# Side-chain replacements in a minibinder for a DUF4920 protein

The target was a DUF4920 domain-containing protein from Alteromonadaceae.

Target sequence: MKKLISCSIILSALISSHSFALSDTLRLSEPVVKNAISETFGQALNTSLEKVTIAELANDSSKHLGKPFQVETKIAKVCQKKGCFFIAQQDEHVLRVSFKDYGFFIPTDSSGKTVLLAGELIQKEMSQQQAAHFTDDLQTESAAIRPGIVYEIVATSVQIPLS

Starting binder sequence: NLKAATLRILERMKASLHAQMDEITNRMKFTNDPPTPADERDDRRMDELYAKFKIVQALIRQVEAL

The two are predicted to dock like this:
């Protein structure tokens, strides 16, 4: 009698599908200052620094090299992997923001918030491939990122509103 | 002297790790697309580099305090 077909294989398919599709926010760093209205990451914000705008930093970048500043900016996009960089935006002006010495990360749900940061500009060289990647990844109204000399904010402090 | 020579070695290690981490973050996405196998390798490599970077930073602080 050759009629034994074992049905015992059916249950093994249920295990492989459960990557957590709901993990949508990462907070890899703790704030150094927290109050009722905001969280500050990195260092306490030095409010005595020269106040500038994203437009000033983008339009007159070389003038600001090596000069610490504070700037208020919208966060347009945050790196979703770890929160280890973001895109600052004012109108058509965009600047990439990284964090000094990878000393802290920001919450990955910080996009759309208007924040206060303290930092400095650095000058970088960007390849054509890197520039094309950033332009594609931004998917925004901002000007295309060109290869060659570019400027980036290296932040030491980011104050993020709770609401 | 030994302290200064040790700090020079540690600072070179820190700079190398920072540059390797920068190469990864320069290609990281901020879209919600599902990660590719290359994205997952980069994420694991970034975790390894960051762990080493923190150790080197701590060693620099310890040697500076001598």
């Amino acid at each position: 009698m050759k009629k034994l077909i074992s049905c015992s294989i059916i249950l093994s398919a249920l295990i492989s599908s459960h990557s957590f599709a709901l993990s949508d926010t990462l907070r890899l760093s703790e704030p150094v200052v927290k109050n009722a209205i905001s969280e500050t990451f990195g260092q306490a914000l030095n409010t005595s620094l020269e106040k500038v705008t994203i437009a000033e930093l983008a339009n007159d970048s070389s003038k600001h090299l090596g000069k610490p500043f504070q700037v208020e900016t919208k966060i347009a996009k945050v790196c979703q992997k770890k929160g280890c960089f973001f895109i600052a935006q004012q109108d058509e002006h965009v600047l990439r923001v990284s964090f000094k010495d990878y000393g802290f990360f920001i919450p990955t749900d910080s996009s759309g918030k208007t924040v206060l940061l303290a930092g400095e500009l650095i000058q970088k060289e960007m390849s054509q491939q890197q520039a094309a990647h950033f332009t594609d990844d931004l998917q925004t109204e901002s000007a295309a990122i060109r290869p060659g000399i570019v400027y980036e904010i290296v932040a030491t402090s980011v104050q993020i509103p709770l609401s | 002297n030994l302290k200064a020579a040790t700090l020079r070695i540690l600072e070179r290690m820190k700079a190398s790790l920072h540059a390797q981490m920068d190469e990864i973050t320069n290609r990281m996405k901020f879209t919600n697309d599902p990660p590719t196998p290359a994205d997952e390798r980069d994420d694991r490599r970034m975790d390894e580099l960051y762990a080493k970077f923190k150790i080197v930073q701590a060693l620099i602080r310890q040697v500076e305090a001598l």

Every structure and binding outcome described here was predicted by computation rather than measured.

## 1. Variant N26G

Versus the starting design, the first incumbent, N26G was probably an equally good binder. Asn26, in the binder's first helix, had hydrogen-bonded to target Arg96 and Lys124, whereas glycine only grazed Arg96. Those bonds apparently contributed little, and the incumbent stayed.

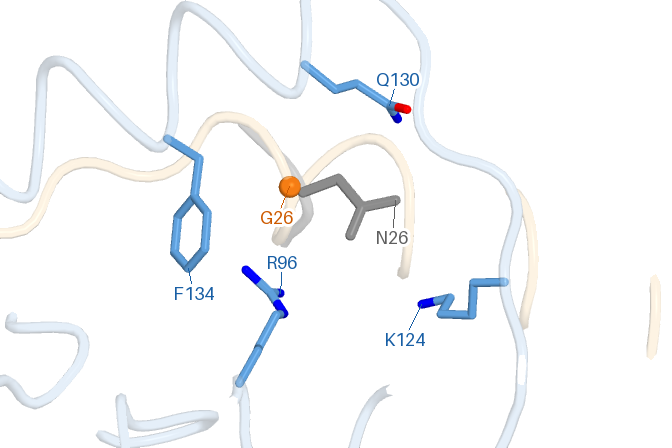
N26G beside target Arg96, Lys124, Gln130 and Phe134, with the old side chain gray, the new residue orange and the target's residues blue. In every panel, a dashed line is a polar contact in that particular model; the text follows the consensus of the predictions, so the two can differ.

## 2. Variant M46F

M46F appeared to leave predicted affinity far higher. Like methionine, the phenylalanine in the binder's second helix lay against target Lys82 and Tyr102, but its rigid ring may have filled the space better. Elsewhere, binder Asn32 met target Gln80 and binder Tyr50 hydrogen-bonded to the backbone of target Tyr102, while binder Phe30 lost its backbone hydrogen bond to target Asp137. This variant became the incumbent.

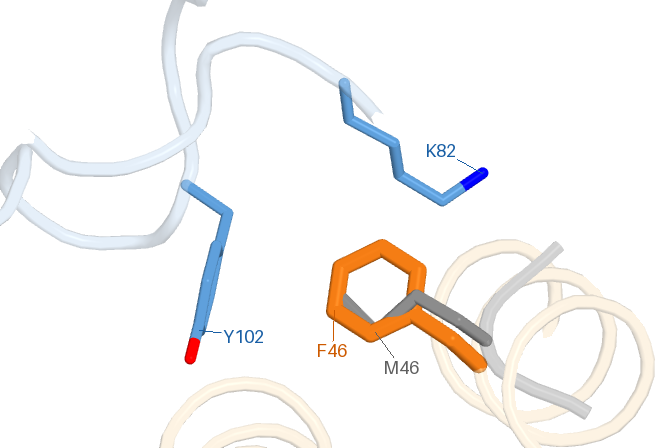
M46F with target Lys82 and Tyr102.

## 3. Variant M21W/T25L

For M21W/T25L, the prediction was much worse binding. In the binder's first helix, Met21 had rested on target Tyr102, while Thr25 had hydrogen-bonded to that tyrosine and packed against it and target Cys84 and Phe85. The variant could not be placed reliably on the target and was dropped. Larger side chains may have crowded the site, although neither replacement could be blamed individually.

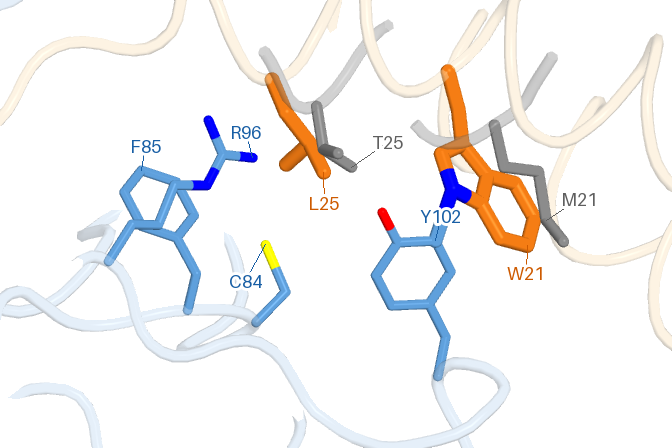
M21W/T25L with target Cys84, Phe85, Arg96 and Tyr102.

## 4. Variant T25S

T25S was expected to weaken binding. Serine hydrogen-bonded to target Arg96 but gave up threonine's packing against target Cys84, Phe85 and Tyr102, along with the hydrogen bond to Tyr102. Threonine's methyl group probably both filled space and oriented the hydroxyl. Binder Phe30 regained its backbone bond to target Asp137, apparently without compensating, and the binder kept Thr25.

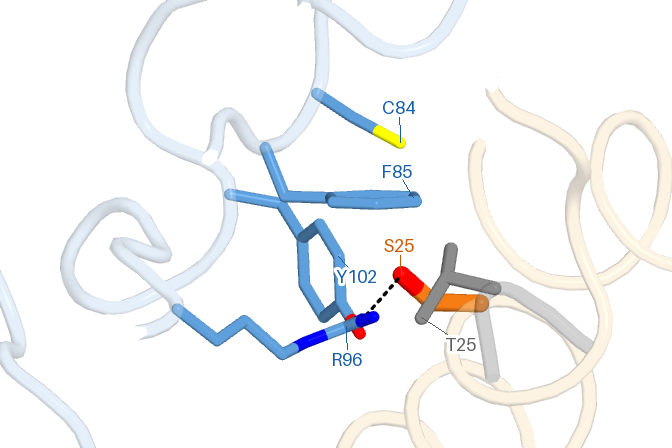
T25S with target Cys84, Phe85, Arg96 and Tyr102.

## 5. Variant Y50H

Y50H yielded a binder predicted to grip the target more firmly than the incumbent. This second-helix histidine kept tyrosine's hydrogen bond to the backbone of target Tyr102 and its contact with target Phe105, but no longer packed against Tyr102. Binder Gln57 gained a hydrogen bond to target Asp101, perhaps because the smaller ring let the helix settle. His50 was carried forward.

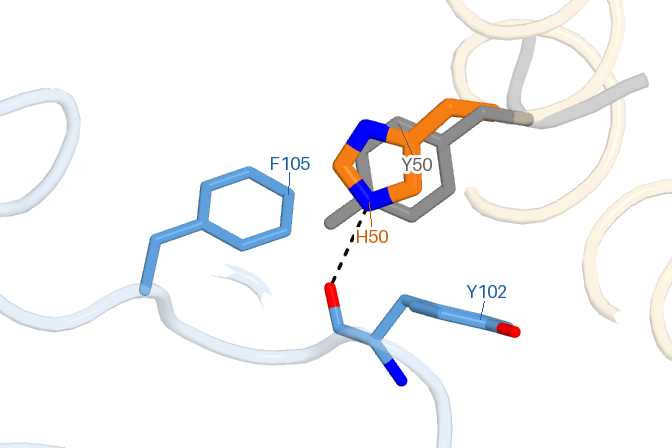
Y50H with target Tyr102 and Phe105.

## 6. Variant T31N

Versus the incumbent, T31N probably bound equally well. Thr31, in the binder's loop, had only brushed target Gln80, Asp137 and Gln139, and asparagine brushed Gln80 alone. Exchanging small polar residues at so marginal a contact seemed to matter little, and the replacement was not kept.

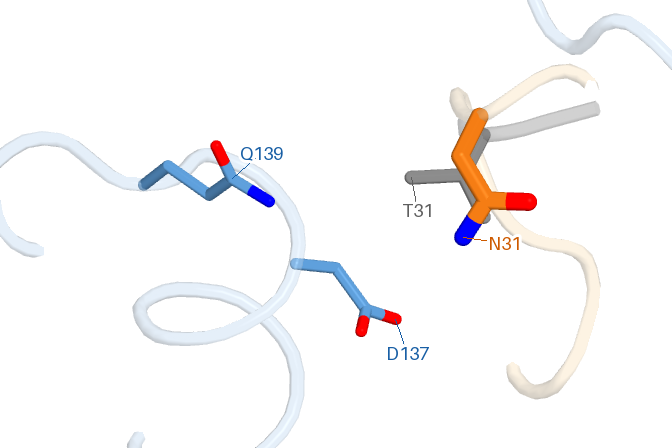
T31N with target Asp137 and Gln139.

## 7. Variant N26H

N26H seemed to leave computed affinity where it was. Histidine traded asparagine's hydrogen bond to target Arg96 for packing against target Arg96 and Gln130. Binder Thr25 gained a hydrogen bond to that arginine, and binder Phe30 reached target Phe134. As with glycine, the position appeared tolerant, and the incumbent stood.

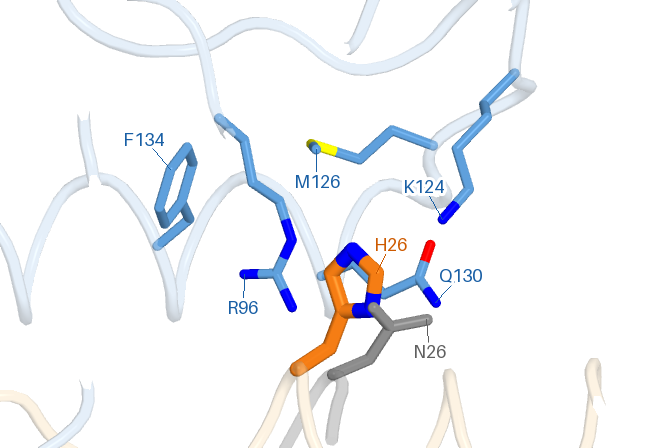
N26H with target Arg96, Lys124, Met126, Gln130 and Phe134.

## 8. Variant M21Y

With M21Y, the modelled result was far worse binding. Tyrosine still lay against target Tyr102, as methionine had, but the surrounding contacts changed. Binder Asp22 lost its backbone hydrogen bond to target Tyr102, binder Thr25 left target Cys84, and binder Met28 left target Lys82, although binder Phe46 picked up the cysteine. A bulky ring probably displaced its neighbors where flexible methionine had fitted, consistent with the earlier tryptophan-containing variant. The binder kept Met21.

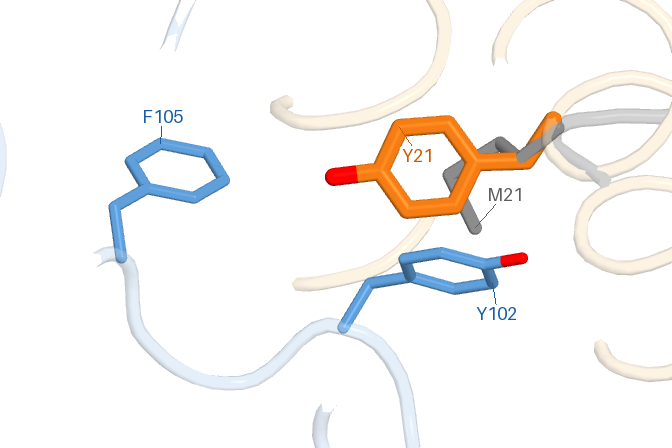
M21Y with target Tyr102 and Phe105.

## 9. Variant E40I

E40I was expected to leave binding about as it was. Neither glutamate nor isoleucine at this position in the binder's second helix made lasting contact with the target, which probably explained why removing the charge had so little effect. The incumbent was unchanged.

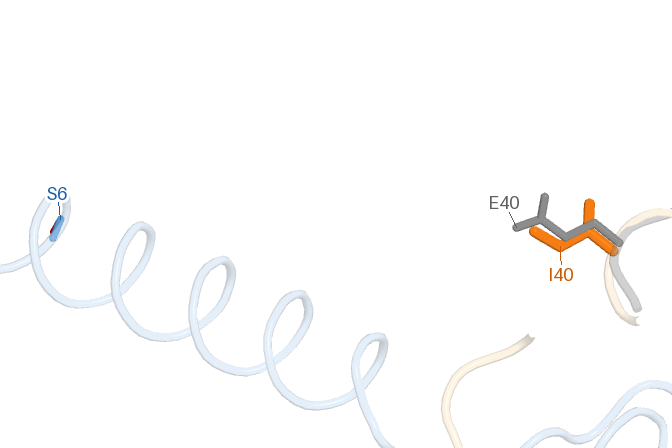
E40I with target Ser6.

## 10. Variant F30L/F53H

F30L/F53H yielded a binder predicted to hold about as firmly as the incumbent. In the binder's loop, Leu30 kept phenylalanine's packing against target Lys77, Phe85, Ile87 and Asp137, but lost Val78, Cys79, Leu138 and the backbone hydrogen bond to Asp137. In its second helix, His53 rested on target Asp101 as Phe53 had.

Binder His18 also met that aspartate, binder Gln57 lost its bond to it, and binder Asp22 gained a salt bridge to target Lys124. Gains may have offset losses, and the pair was not adopted.

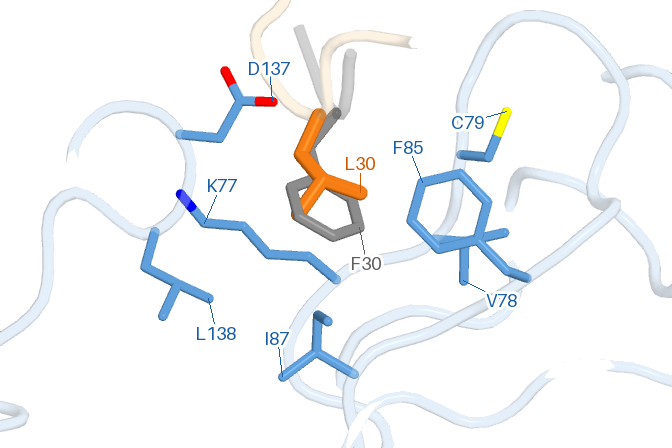
F30L with target Lys77, Val78, Cys79, Phe85, Ile87, Asp137 and Leu138.

## 11. Variant E40P

Versus the incumbent, E40P was probably the weaker binder. Proline, like glutamate, had no persistent target contact, and new packing of binder Phe30 on target Phe134 and binder Ala38 on target Lys81 did not explain the decline. Since isoleucine was tolerated here, the likelier cause was proline's constrained backbone disturbing the second helix. The binder retained Glu40.

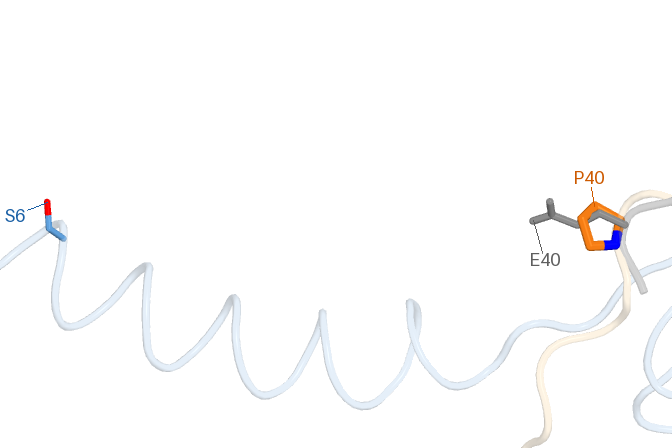
E40P with target Ser6.

## 12. Variant N26S/H50V

N26S/H50V appeared to leave predicted affinity lower. Binder Ser26 exchanged the hydrogen bond to target Arg96 for a backbone hydrogen bond with target His133. Binder Val50 lost histidine's hold on target Phe105 and the Tyr102 backbone, and binder Asp22 lost its own backbone bond to that tyrosine. Given the earlier tolerance at position 26, the short, nonpolar valine was the likelier cause, though it was not tested alone. Neither replacement was kept.

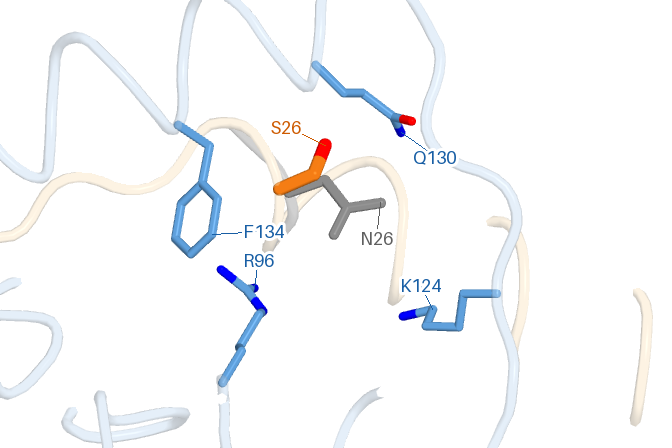
N26S with target Arg96, Lys124, Gln130 and Phe134.

## 13. Variant D22G

For D22G, the prediction was poorer binding. Glycine, in the binder's first helix, preserved the backbone hydrogen bond to target Tyr102 but lost aspartate's side-chain bond and packing there. Binder Thr25 also lost its bond to that tyrosine and gained one to target Arg96. A looser hold on the tyrosine, perhaps with a more flexible helix, could account for the result. The binder kept Asp22.

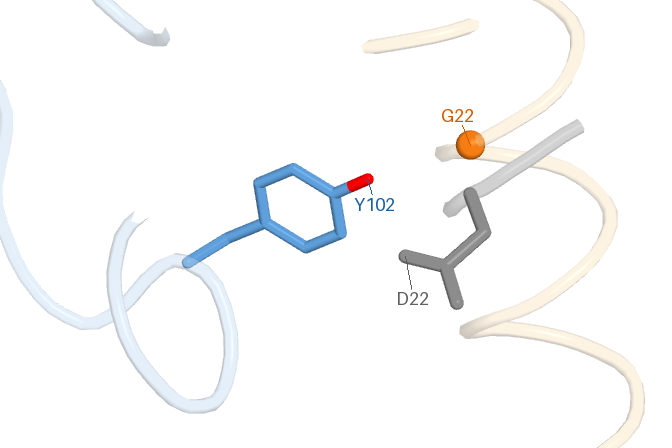
D22G with target Tyr102.

## 14. Variant M28F/F30L

M28F/F30L was expected to improve binding. In the binder's loop, Phe28 kept methionine's contacts with target Cys79, Lys81 and Lys82 and exchanged Phe85 for Cys84. Binder Leu30 lost target Cys79 and Leu138 but retained the other contacts, including the backbone bond to target Asp137. Binder Asn26 gained a backbone hydrogen bond with target His133, while binder Thr25 left target Phe85.

The larger residue at 28 and the smaller at 30 may have fitted well together, but neither was tested alone. Both entered the incumbent.

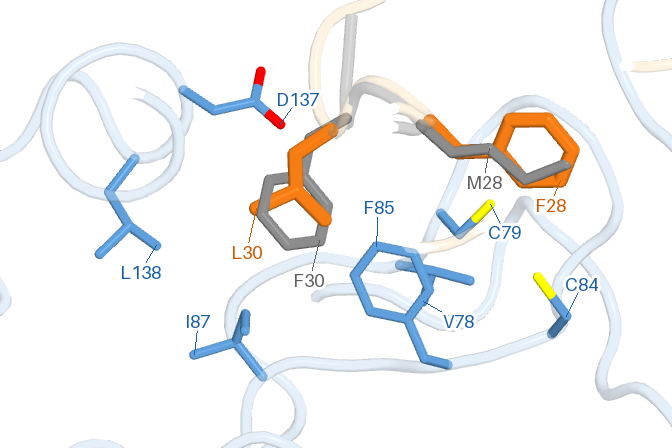
M28F/F30L with target Val78, Cys79, Cys84, Phe85, Ile87, Asp137 and Leu138.

## 15. Variant D39N

D39N yielded a binder modelled to grip about as firmly as the incumbent. Aspartate and asparagine at this second-helix position each only skimmed target Lys81, so the charge probably contributed little. Binder Thr25 lost a backbone hydrogen bond to target Arg96 without evident cost. The incumbent remained.

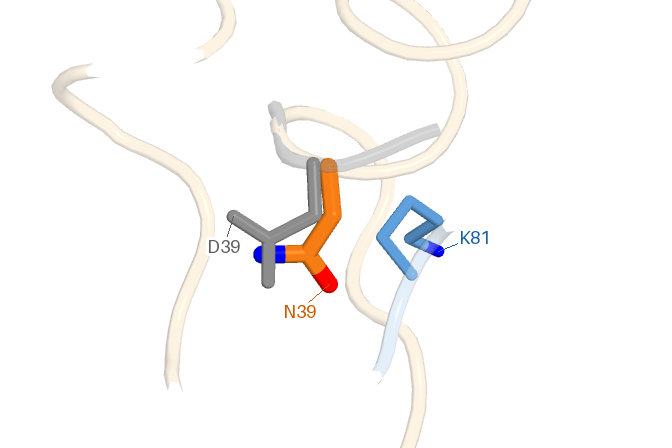
D39N with target Lys81.

## 16. Variant D22E/F46N

Versus the incumbent, D22E/F46N was probably a far weaker binder. Binder Glu22 kept the backbone bond to target Tyr102 but lost the side-chain bond, forming a salt bridge with target Lys124 while approaching the like charge of target Glu152. Binder Phe46 had packed against target Lys82, Tyr102 and Phe105, whereas asparagine scarcely reached the lysine, which binder Phe28 also released. Lost aromatic packing and charge repulsion could both have contributed, and the variant was dropped.

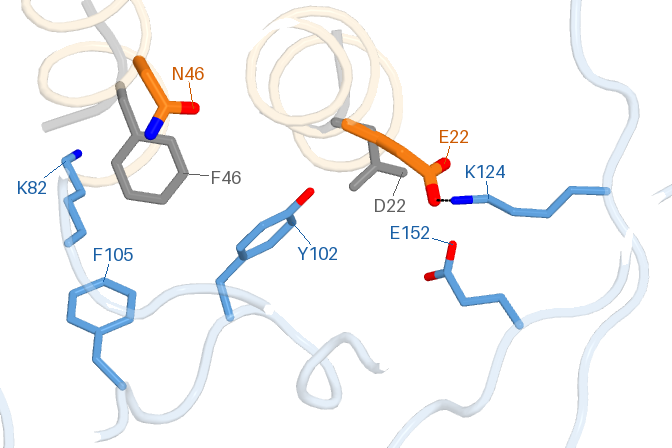
D22E/F46N with target Lys82, Tyr102, Phe105, Lys124 and Glu152.

## The final design and what the predictions favored

The best design overall was variant 14, which carried M28F/F30L/M46F/Y50H and was predicted to bind far better than the start.

Final binder sequence: NLKAATLRILERMKASLHAQMDEITNRFKLTNDPPTPADERDDRRFDELHAKFKIVQALIRQVEAL

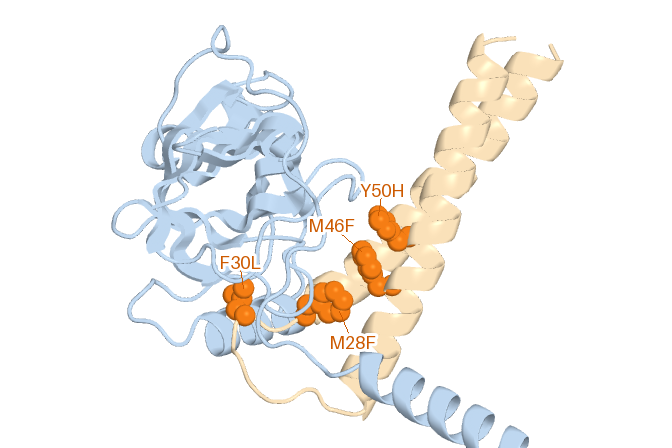
The final complex, with the target pale blue, the binder pale orange and the side chains that differ from the start as orange spheres.

The predictions favored a close fit around target Tyr102. On the binder's first helix, alongside His18, this meant flexible methionine at 21, hydrogen-bonding aspartate at 22, and threonine at 25 for both packing and hydrogen bonding. On its second helix, they favored phenylalanine at 46, against target Lys82, Tyr102 and Phe105, and a compact polar ring, histidine, at 50.

In the binder's loop, the preferred pair was hydrophobic: Phe28 against target Cys79, Cys84 and the nearby lysines, and Leu30 against target Val78, Phe85 and Ile87. Salt bridges joined binder Lys14 to target Asp101 and binder Asp43 and Asp47 to target Lys82, although their importance was not tested.

Binder positions 26, 31, 39 and 40 accepted some replacements without predicted benefit. The predictions disfavored a bulky aromatic at 21, glycine at 22, serine at 25 and proline at 40 and, on the less certain evidence of paired replacements, asparagine at 46 and valine at 50.